User: How can a binder cover exposed aromatic side chains while also satisfying the acidic and polar groups around them? That is the problem at this site on a Campylobacter DUF7674 domain-containing protein.

The target sequence is: MCLIKTDLGKYEEYIYFFIEKNRAYFSAYQEQIFPFDMEYIPSLLWLLASFAETTIKIFDDLDEKTRNEIFDFVEKGAASEDEYIGTAFCTGFVETIVNIAKEDEYKIVSKYFRNETQEYAAAWMKFGE

The starting minibinder, 88 residues long, is: GLSLKAVFPMLFDIAMQVTQQNEPLRKYYRGLASLVSGGYYKIKGSDNKAEDLEDFLDEFLEEVKEVNPEAYEEVKEKLEFLYKKFKQ

Co-folded model of the target and the binder:
């Protein structure tokens, strides 16, 4: 069983989406690359968790169009029939927002959740106690 | 030694590899991933990171055994290696 991946393969489009929205996502991506030999790239879930944290951090700097683009993309990913993609967006992105956002940050950011992501966030908040 | 930010991404990779070995196992990825995510946030704030990580890796290994018994020995070796590197 190989612990090191050479690339994201079919998941790279999900990473490029964020990187192209704001340089803070590229910086977050770079911080998460931890090469034992330069071939390691963390899982989609881990990278999306980092992007969720970044989204909270830079939220005020994102315009309305970009906020909606991001959360529409996250909703599509969370609703994916691919178990790894769906889990990565739900457990990686949405749960991270619920886990780390301060009350005032959450009130603002959670307004952008869609149907699937809203349902997931609400359910996770019940178990967070 | 390895940081928690190195260890935990690899645990998510192990969870993916374990569930990818057999199509019926894919549905268990979310459970394993949720376990790993919860473990990260618990241990990140811990005063006893090494002890808590060791206990968590044992818990993770038992869940792996329940999901895919054939992967148990290989995963156990990988977790022992990661823990050893963490403590260095």
């Amino acid at each position: 069983m190989c612990l090191i991946k050479t690339d994201l393969g079919k998941y790279e489009e999900y990473i490029y989406f964020f990187i192209e929205k704001n340089r803070a996502y590229f910086s977050a991506y770079q911080e998460q690359i931890f090469p034992f030999d330069m071939e390691y790239i963390p899982s989609l879930l881990w990278l999306l968790a980092s992007f969720a944290e970044t989204t909270i951090k830079i939220f005020d700097d994102l315009d309305e169009k970009t906020r909606n683009e991001i959360f529409d993309f996250v909703e599509k990913g969370a609703a994916s029939e691919d178990e790894y993609i769906g889990t990565a967006f739900c457990t990686g992105f949405v749960e991270t927002i619920v886990n780390i956002a301060k009350e005032d940050e959450y009130k603002i950011v959670s307004k952008y959740f869609r149907n699937e992501t809203q349902e997931y966030a609400a359910a996770w908040m019940k178990f967070g106690e | 030694g390895l940081s928690l930010k190195a260890v935990f991404p690899m645990l998510f990779d192990i969870a993916m590899q374990v569930t990818q070995q057999n199509e019926p196992l894919r549905k268990y990825y979310r459970g394993l991933a949720s376990l790993v995510s919860g473990g990260y946030y618990k241990i990140k704030g811990s005063d006893n990171k090494a002890e808590d990580l060791e206990d968590f890796l044992d818990e993770f290994l038992e869940e792996v055994k329940e999901v895919n018994p054939e992967a148990y020995e290989e995963v156990k070796e990988k977790l022992e290696f990661l823990y050893k590197k963490f403590k260095q």

Reply: Burying a greasy surface generally helps binding, but polar groups that lose their water need new partners. This binder meets the site mainly through helices 1 and 2. All structures and binding effects here are computed, and none has been tested experimentally.

User: Round 1 makes two replacements in the binder: M to V at position 16 in helix 1 and R to Y at position 26 in helix 2. Both old residues touch target Y84, and R26 forms a salt bridge with target D82. Is affinity gained or lost?

Reply: Predicted affinity falls sharply, so the starting design remains our baseline, the best so far. No reliable bound arrangement emerges. Shortening the methionine or removing the charge could be responsible.

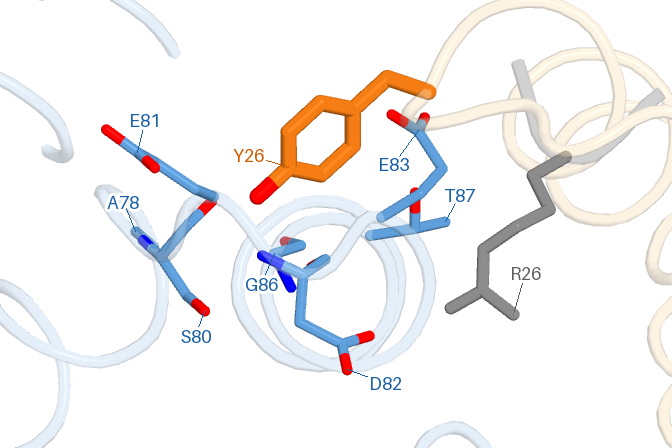
R to Y at position 26, overlaid on the earlier pose near target D82 and E83, with the old side chain gray, the new orange and target residues blue. Throughout, dashed lines are the polar contacts of just the one model drawn; a bond that most other predictions lack is treated as absent in the text.

User: Binder M10 in helix 1 touches target F36 and Y40, with a backbone hydrogen bond to the latter. What affinity change is expected from M to L at position 10?

Reply: None to speak of is predicted, and the baseline stays. Leucine keeps only the packing against target Y40, and helix 4 loses contact with target M1 and L3, suggesting that the lost contacts are dispensable here.

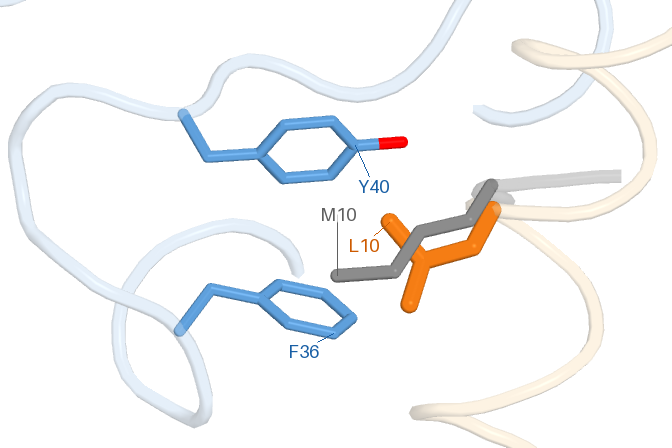
M to L at position 10, beside target F36 and Y40.

User: Binder Q20 in helix 1 meets target Y84 through packing and a backbone hydrogen bond. Does Q to E at position 20 strengthen the hold?

Reply: Yes, modelled binding strengthens, and E20 joins the baseline. Its contacts are the same as glutamine's, so they don't explain the gain.

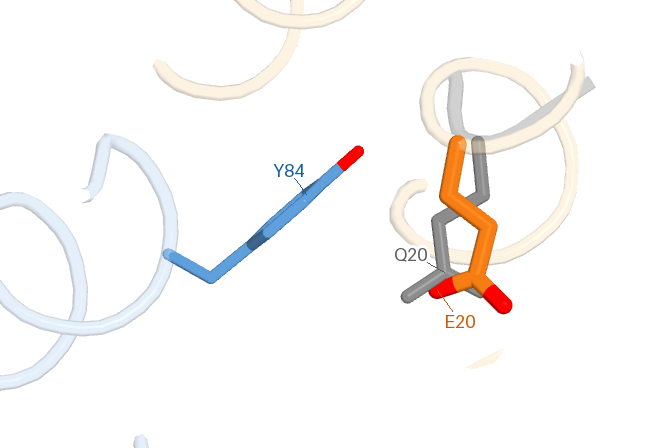
Q to E at position 20, beside target Y84.

User: Binder A6 in helix 1 grazes target F36, and binder S37 in helix 2 hydrogen-bonds to target E95. Do A to M at position 6 and S to L at position 37 cost us anything?

Reply: No, the pair gains predicted binding, and both carry forward. Methionine lies against target P35 and F36, leucine against target T91 and E95, and binder S34 now hydrogen-bonds to that glutamate. The larger side chains probably bury more surface, though neither earns the credit alone.

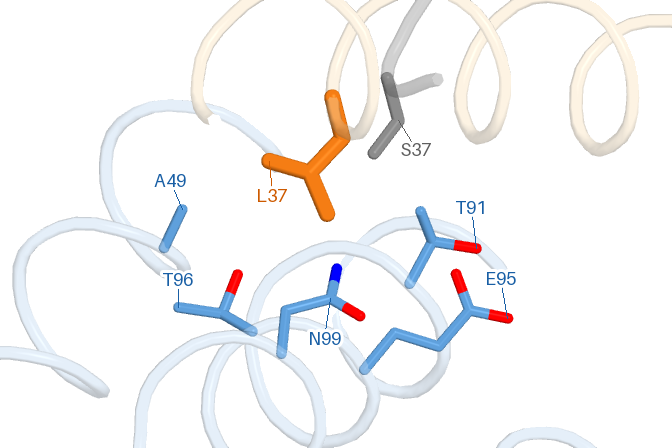
S to L at position 37, near target T91 and E95.

User: Starting from those contacts, can M to F at position 6 with S to H at position 34, in helix 2, be regarded as beneficial?

Reply: No, the pair is predicted to be detrimental, so the baseline stands. Both positions keep their partners and histidine adds target W124, but binder R30 and Y41 lose contacts. The rings may shift how helix 2 sits.

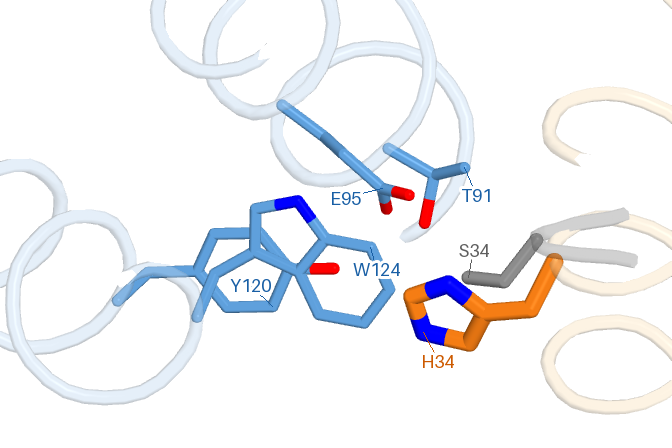
S to H at position 34, near target E95 and W124.

User: Binder P9 in helix 1 touches target F36, P42 and W46, with a backbone hydrogen bond to target Y40. Would skipping P to W at position 9 mean missing a better binder?

Reply: No, drop it; predicted binding declines steeply. Tryptophan reaches more target residues, but the hydrogen bond disappears and binder M6, F8 and M10 lose packing. Its bulk probably pushes its neighbours off the surface.

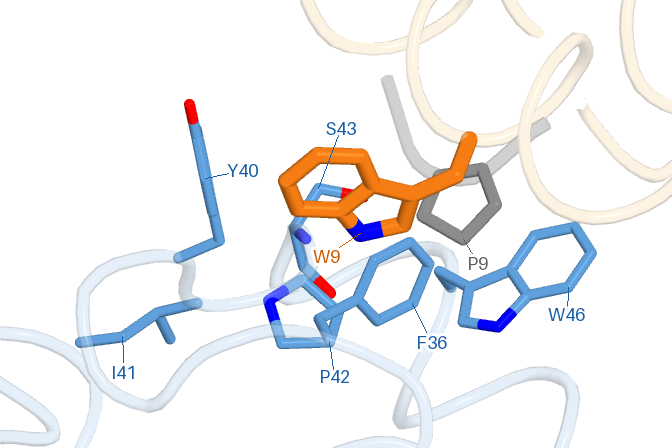
P to W at position 9, among target F36, Y40, P42 and W46.

User: Binder K5 in helix 1 only brushes target E31, Q32, F36 and W46. Tell me whether K to E at position 5 gains or loses affinity.

Reply: It gains predicted affinity and enters the baseline. Glutamate merely skims target F36 and W46, so direct contacts offer no clear explanation.

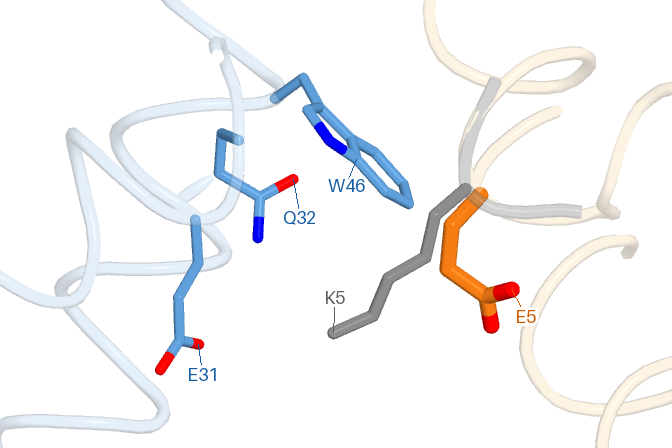
K to E at position 5, near target E31, Q32 and W46.

User: Round 8 combines R to K at position 26 with L to S at position 37. The arginine meets target D82 and Y84, the leucine target T91 and E95. What change is expected?

Reply: Essentially none in computed affinity, so the baseline is kept. Lysine retains target Y84 without the salt bridge, and serine takes over the bond to target E95 from binder S34. Neither the bridge nor the leucine seems essential, although the replacements could offset each other.

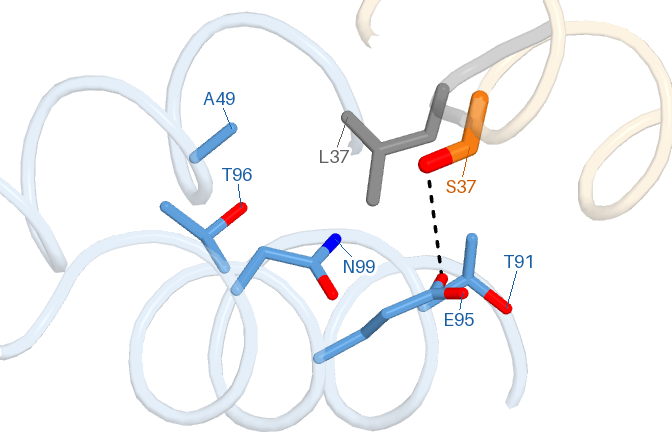
L to S at position 37, near target T91 and E95.

User: Binder D13 in helix 1 touches and hydrogen-bonds to target Y40, while binder A33 in helix 2 just reaches target L45, T87 and T91. Do D to S at position 13 and A to F at position 33 tighten binding?

Reply: No, predicted binding is far weaker, and both are discarded. With no dependable complex to inspect, a lost polar contact and crowding by the ring are both plausible causes.

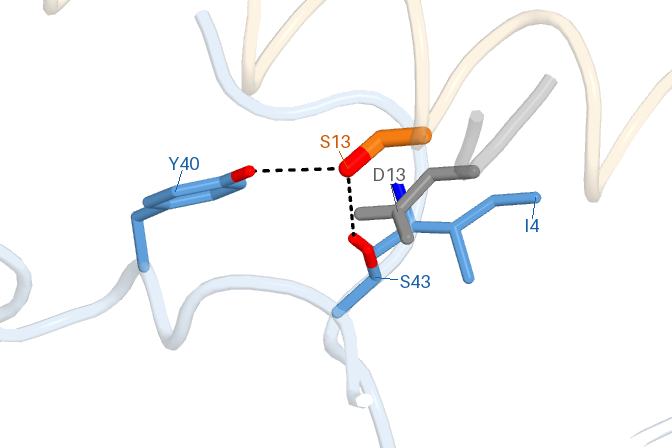
D to S at position 13, near target Y40 and S43.

User: Binder F8 in helix 1 rests on target W46, and binder A33 has the same light contacts as before. Is there a cost to F to M at position 8 with A to Y at position 33?

Reply: Yes, a large predicted loss, leaving the baseline unchanged. Again there is no convincing placement. Both variants with a ring at position 33 fare badly, which suggests limited room, but each carries another replacement that could be to blame.

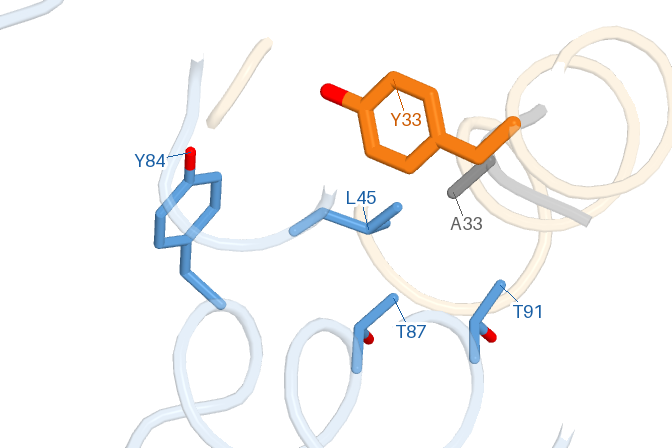
A to Y at position 33, near target L45, T87 and T91.

User: In helix 2, binder Y29 contacts target L45, Y84 and T87, and binder Y40 contacts target W46. Are Y to F at position 29 and Y to T at position 40 beneficial together?

Reply: No, they are predicted to be highly detrimental, and neither is kept. The binding geometry becomes uncertain. The hydroxyl at position 29, the ring at position 40, or both may matter.

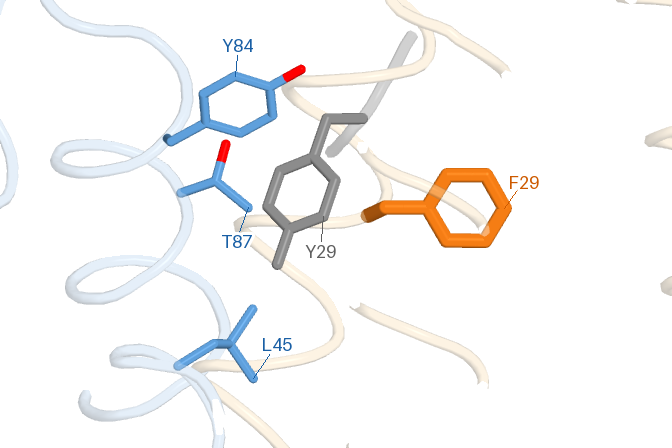
Y to F at position 29, overlaid on the earlier pose near target L45, Y84 and T87.

User: Binder Y41 in helix 2 hydrogen-bonds to target E53 and touches target T96 and I100. Binder K78 in helix 4 has no consistent partner. If I drop Y to H at position 41 with K to W at position 78, do I miss a better binder?

Reply: Yes, keep the pair; it is predicted to bind better and becomes the baseline. Histidine retains the packing and trades target E53 for a hydrogen bond to target N99, while tryptophan covers target L3. A better polar fit and added hydrophobic burial may both contribute.

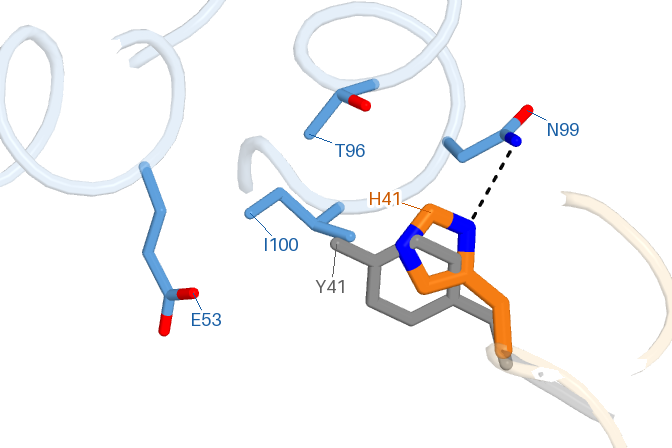
Y to H at position 41, among target E53, T96, N99 and I100.

User: Binder M16 still leans on target Y84. Does M to E at position 16 gain or lose affinity?

Reply: It loses predicted affinity, so methionine stays. Glutamate keeps target Y84 and hydrogen-bonds to target Y11, but binder H41 loses its bond to target N99 and contact with target T96. Partly burying a charge may cost more than the new bond repays.

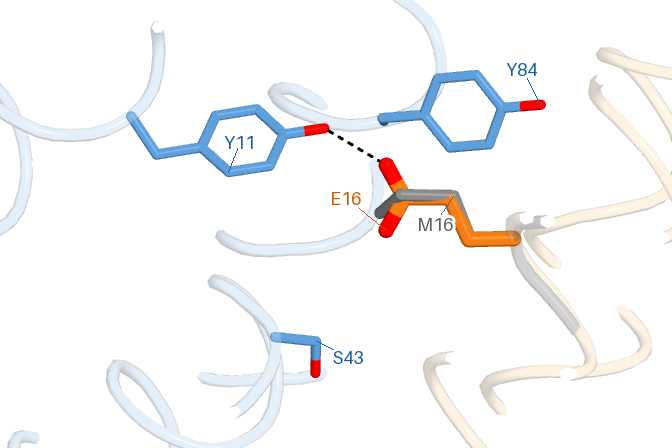
M to E at position 16, near target Y11 and Y84.

User: What is expected from M to E at position 16 together with H to Y at position 41? The methionine touches target Y84, and the histidine target T96, N99 and I100.

Reply: A decrease in modelled affinity, so the baseline holds. Glutamate again reaches target Y11 and Y84, while tyrosine touches only target I100. The larger ring apparently cannot make up for the glutamate.

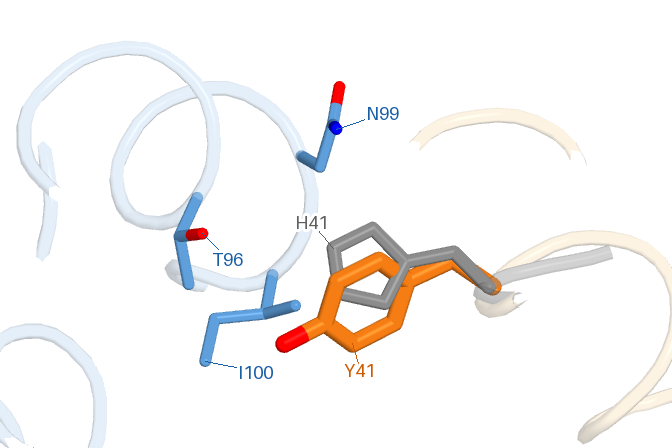
H to Y at position 41, near target T96, N99 and I100.

User: Does H to Y at position 41 alone, starting from those same histidine contacts, strengthen binding?

Reply: No, computed binding weakens, and histidine remains. Tyrosine touches target I100 and regains the bond to target E53, but gives up target T96 and N99. This round isolates position 41 and suggests that the smaller polar ring fits that patch better.

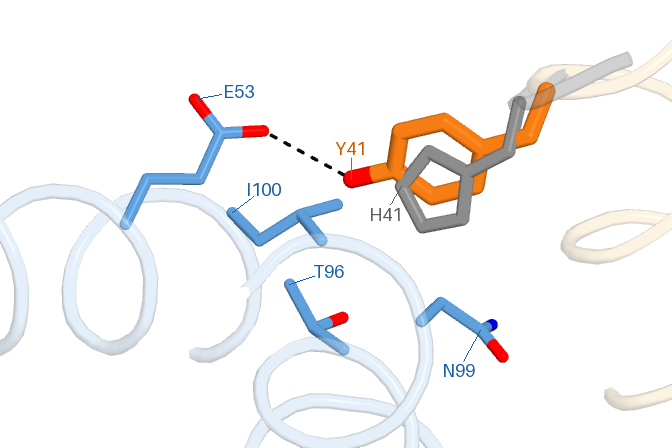
H to Y at position 41, among target E53, T96, N99 and I100.

User: Binder P9 now sits against target P42 and W46, with its backbone bond to target Y40. Does P to A at position 9 cost anything?

Reply: No cost is predicted, though the baseline keeps proline. Alanine loses target P42 but preserves the other contacts. Given the tryptophan result, compact size probably matters more than proline's ring.

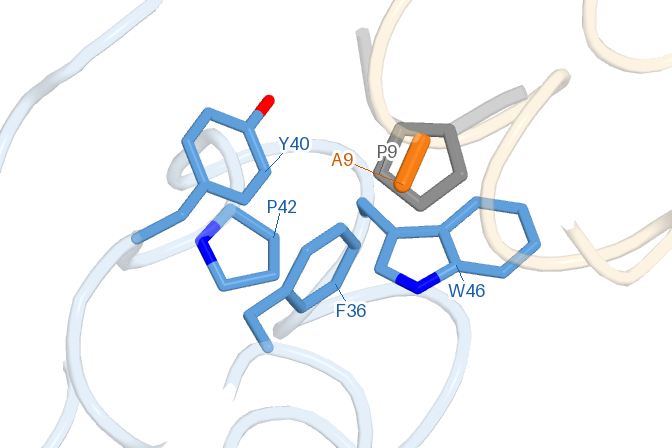
P to A at position 9, near target Y40, P42 and W46.

User: Binder E51 in helix 3 makes no lasting contact with the target. Is E to K at position 51 beneficial?

Reply: No, it is predicted to be inconsequential and is not adopted. Lysine finds no partner either, probably because the position is too far from the interface.

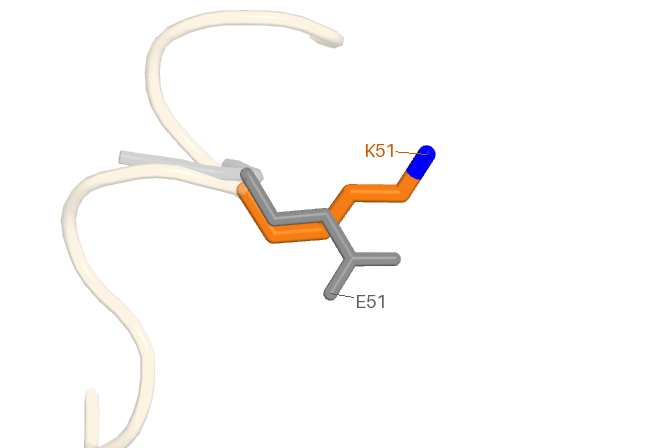
E to K at position 51, with no target residue close enough to draw.

User: Which design is best overall?

Reply: The round 12 baseline, which is predicted to bind far better than the start. It carries E5, M6, E20, L37, H41 and W78, and its interface is modelled with confidence.

Its sequence is: GLSLEMVFPMLFDIAMQVTEQNEPLRKYYRGLASLVLGGYHKIKGSDNKAEDLEDFLDEFLEEVKEVNPEAYEEVKEWLEFLYKKFKQ

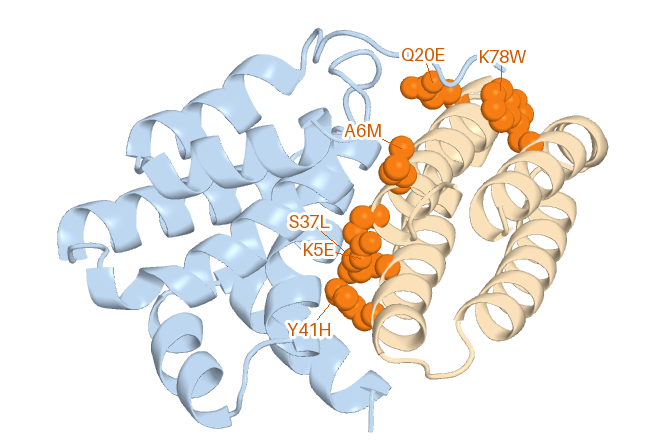
The final complex, with the target pale blue, the binder pale orange and side chains that differ from the start as orange spheres.

User: What does this target want from a binder?

Reply: The predictions favor hydrophobic cover for its aromatics: binder M6 and M10 on target F36, binder F8, F12 and Y40 on target W46, and binder M16 and Y29 on target Y84. Around these, binder D13 pairs with target K5, binder R30 bonds to target T87, and binder S34 to target T91 and E95.

On the binder, they also favor a compact residue at position 9, histidine at 41 and, for unclear reasons, glutamate at 5 and 20. M6, L37 and W78 add packing, though their individual contributions are unresolved. They disfavor tryptophan at 9 and glutamate at 16 and, less certainly because the evidence comes from paired replacements, aromatic rings at 33 and removing the rings that face target W46.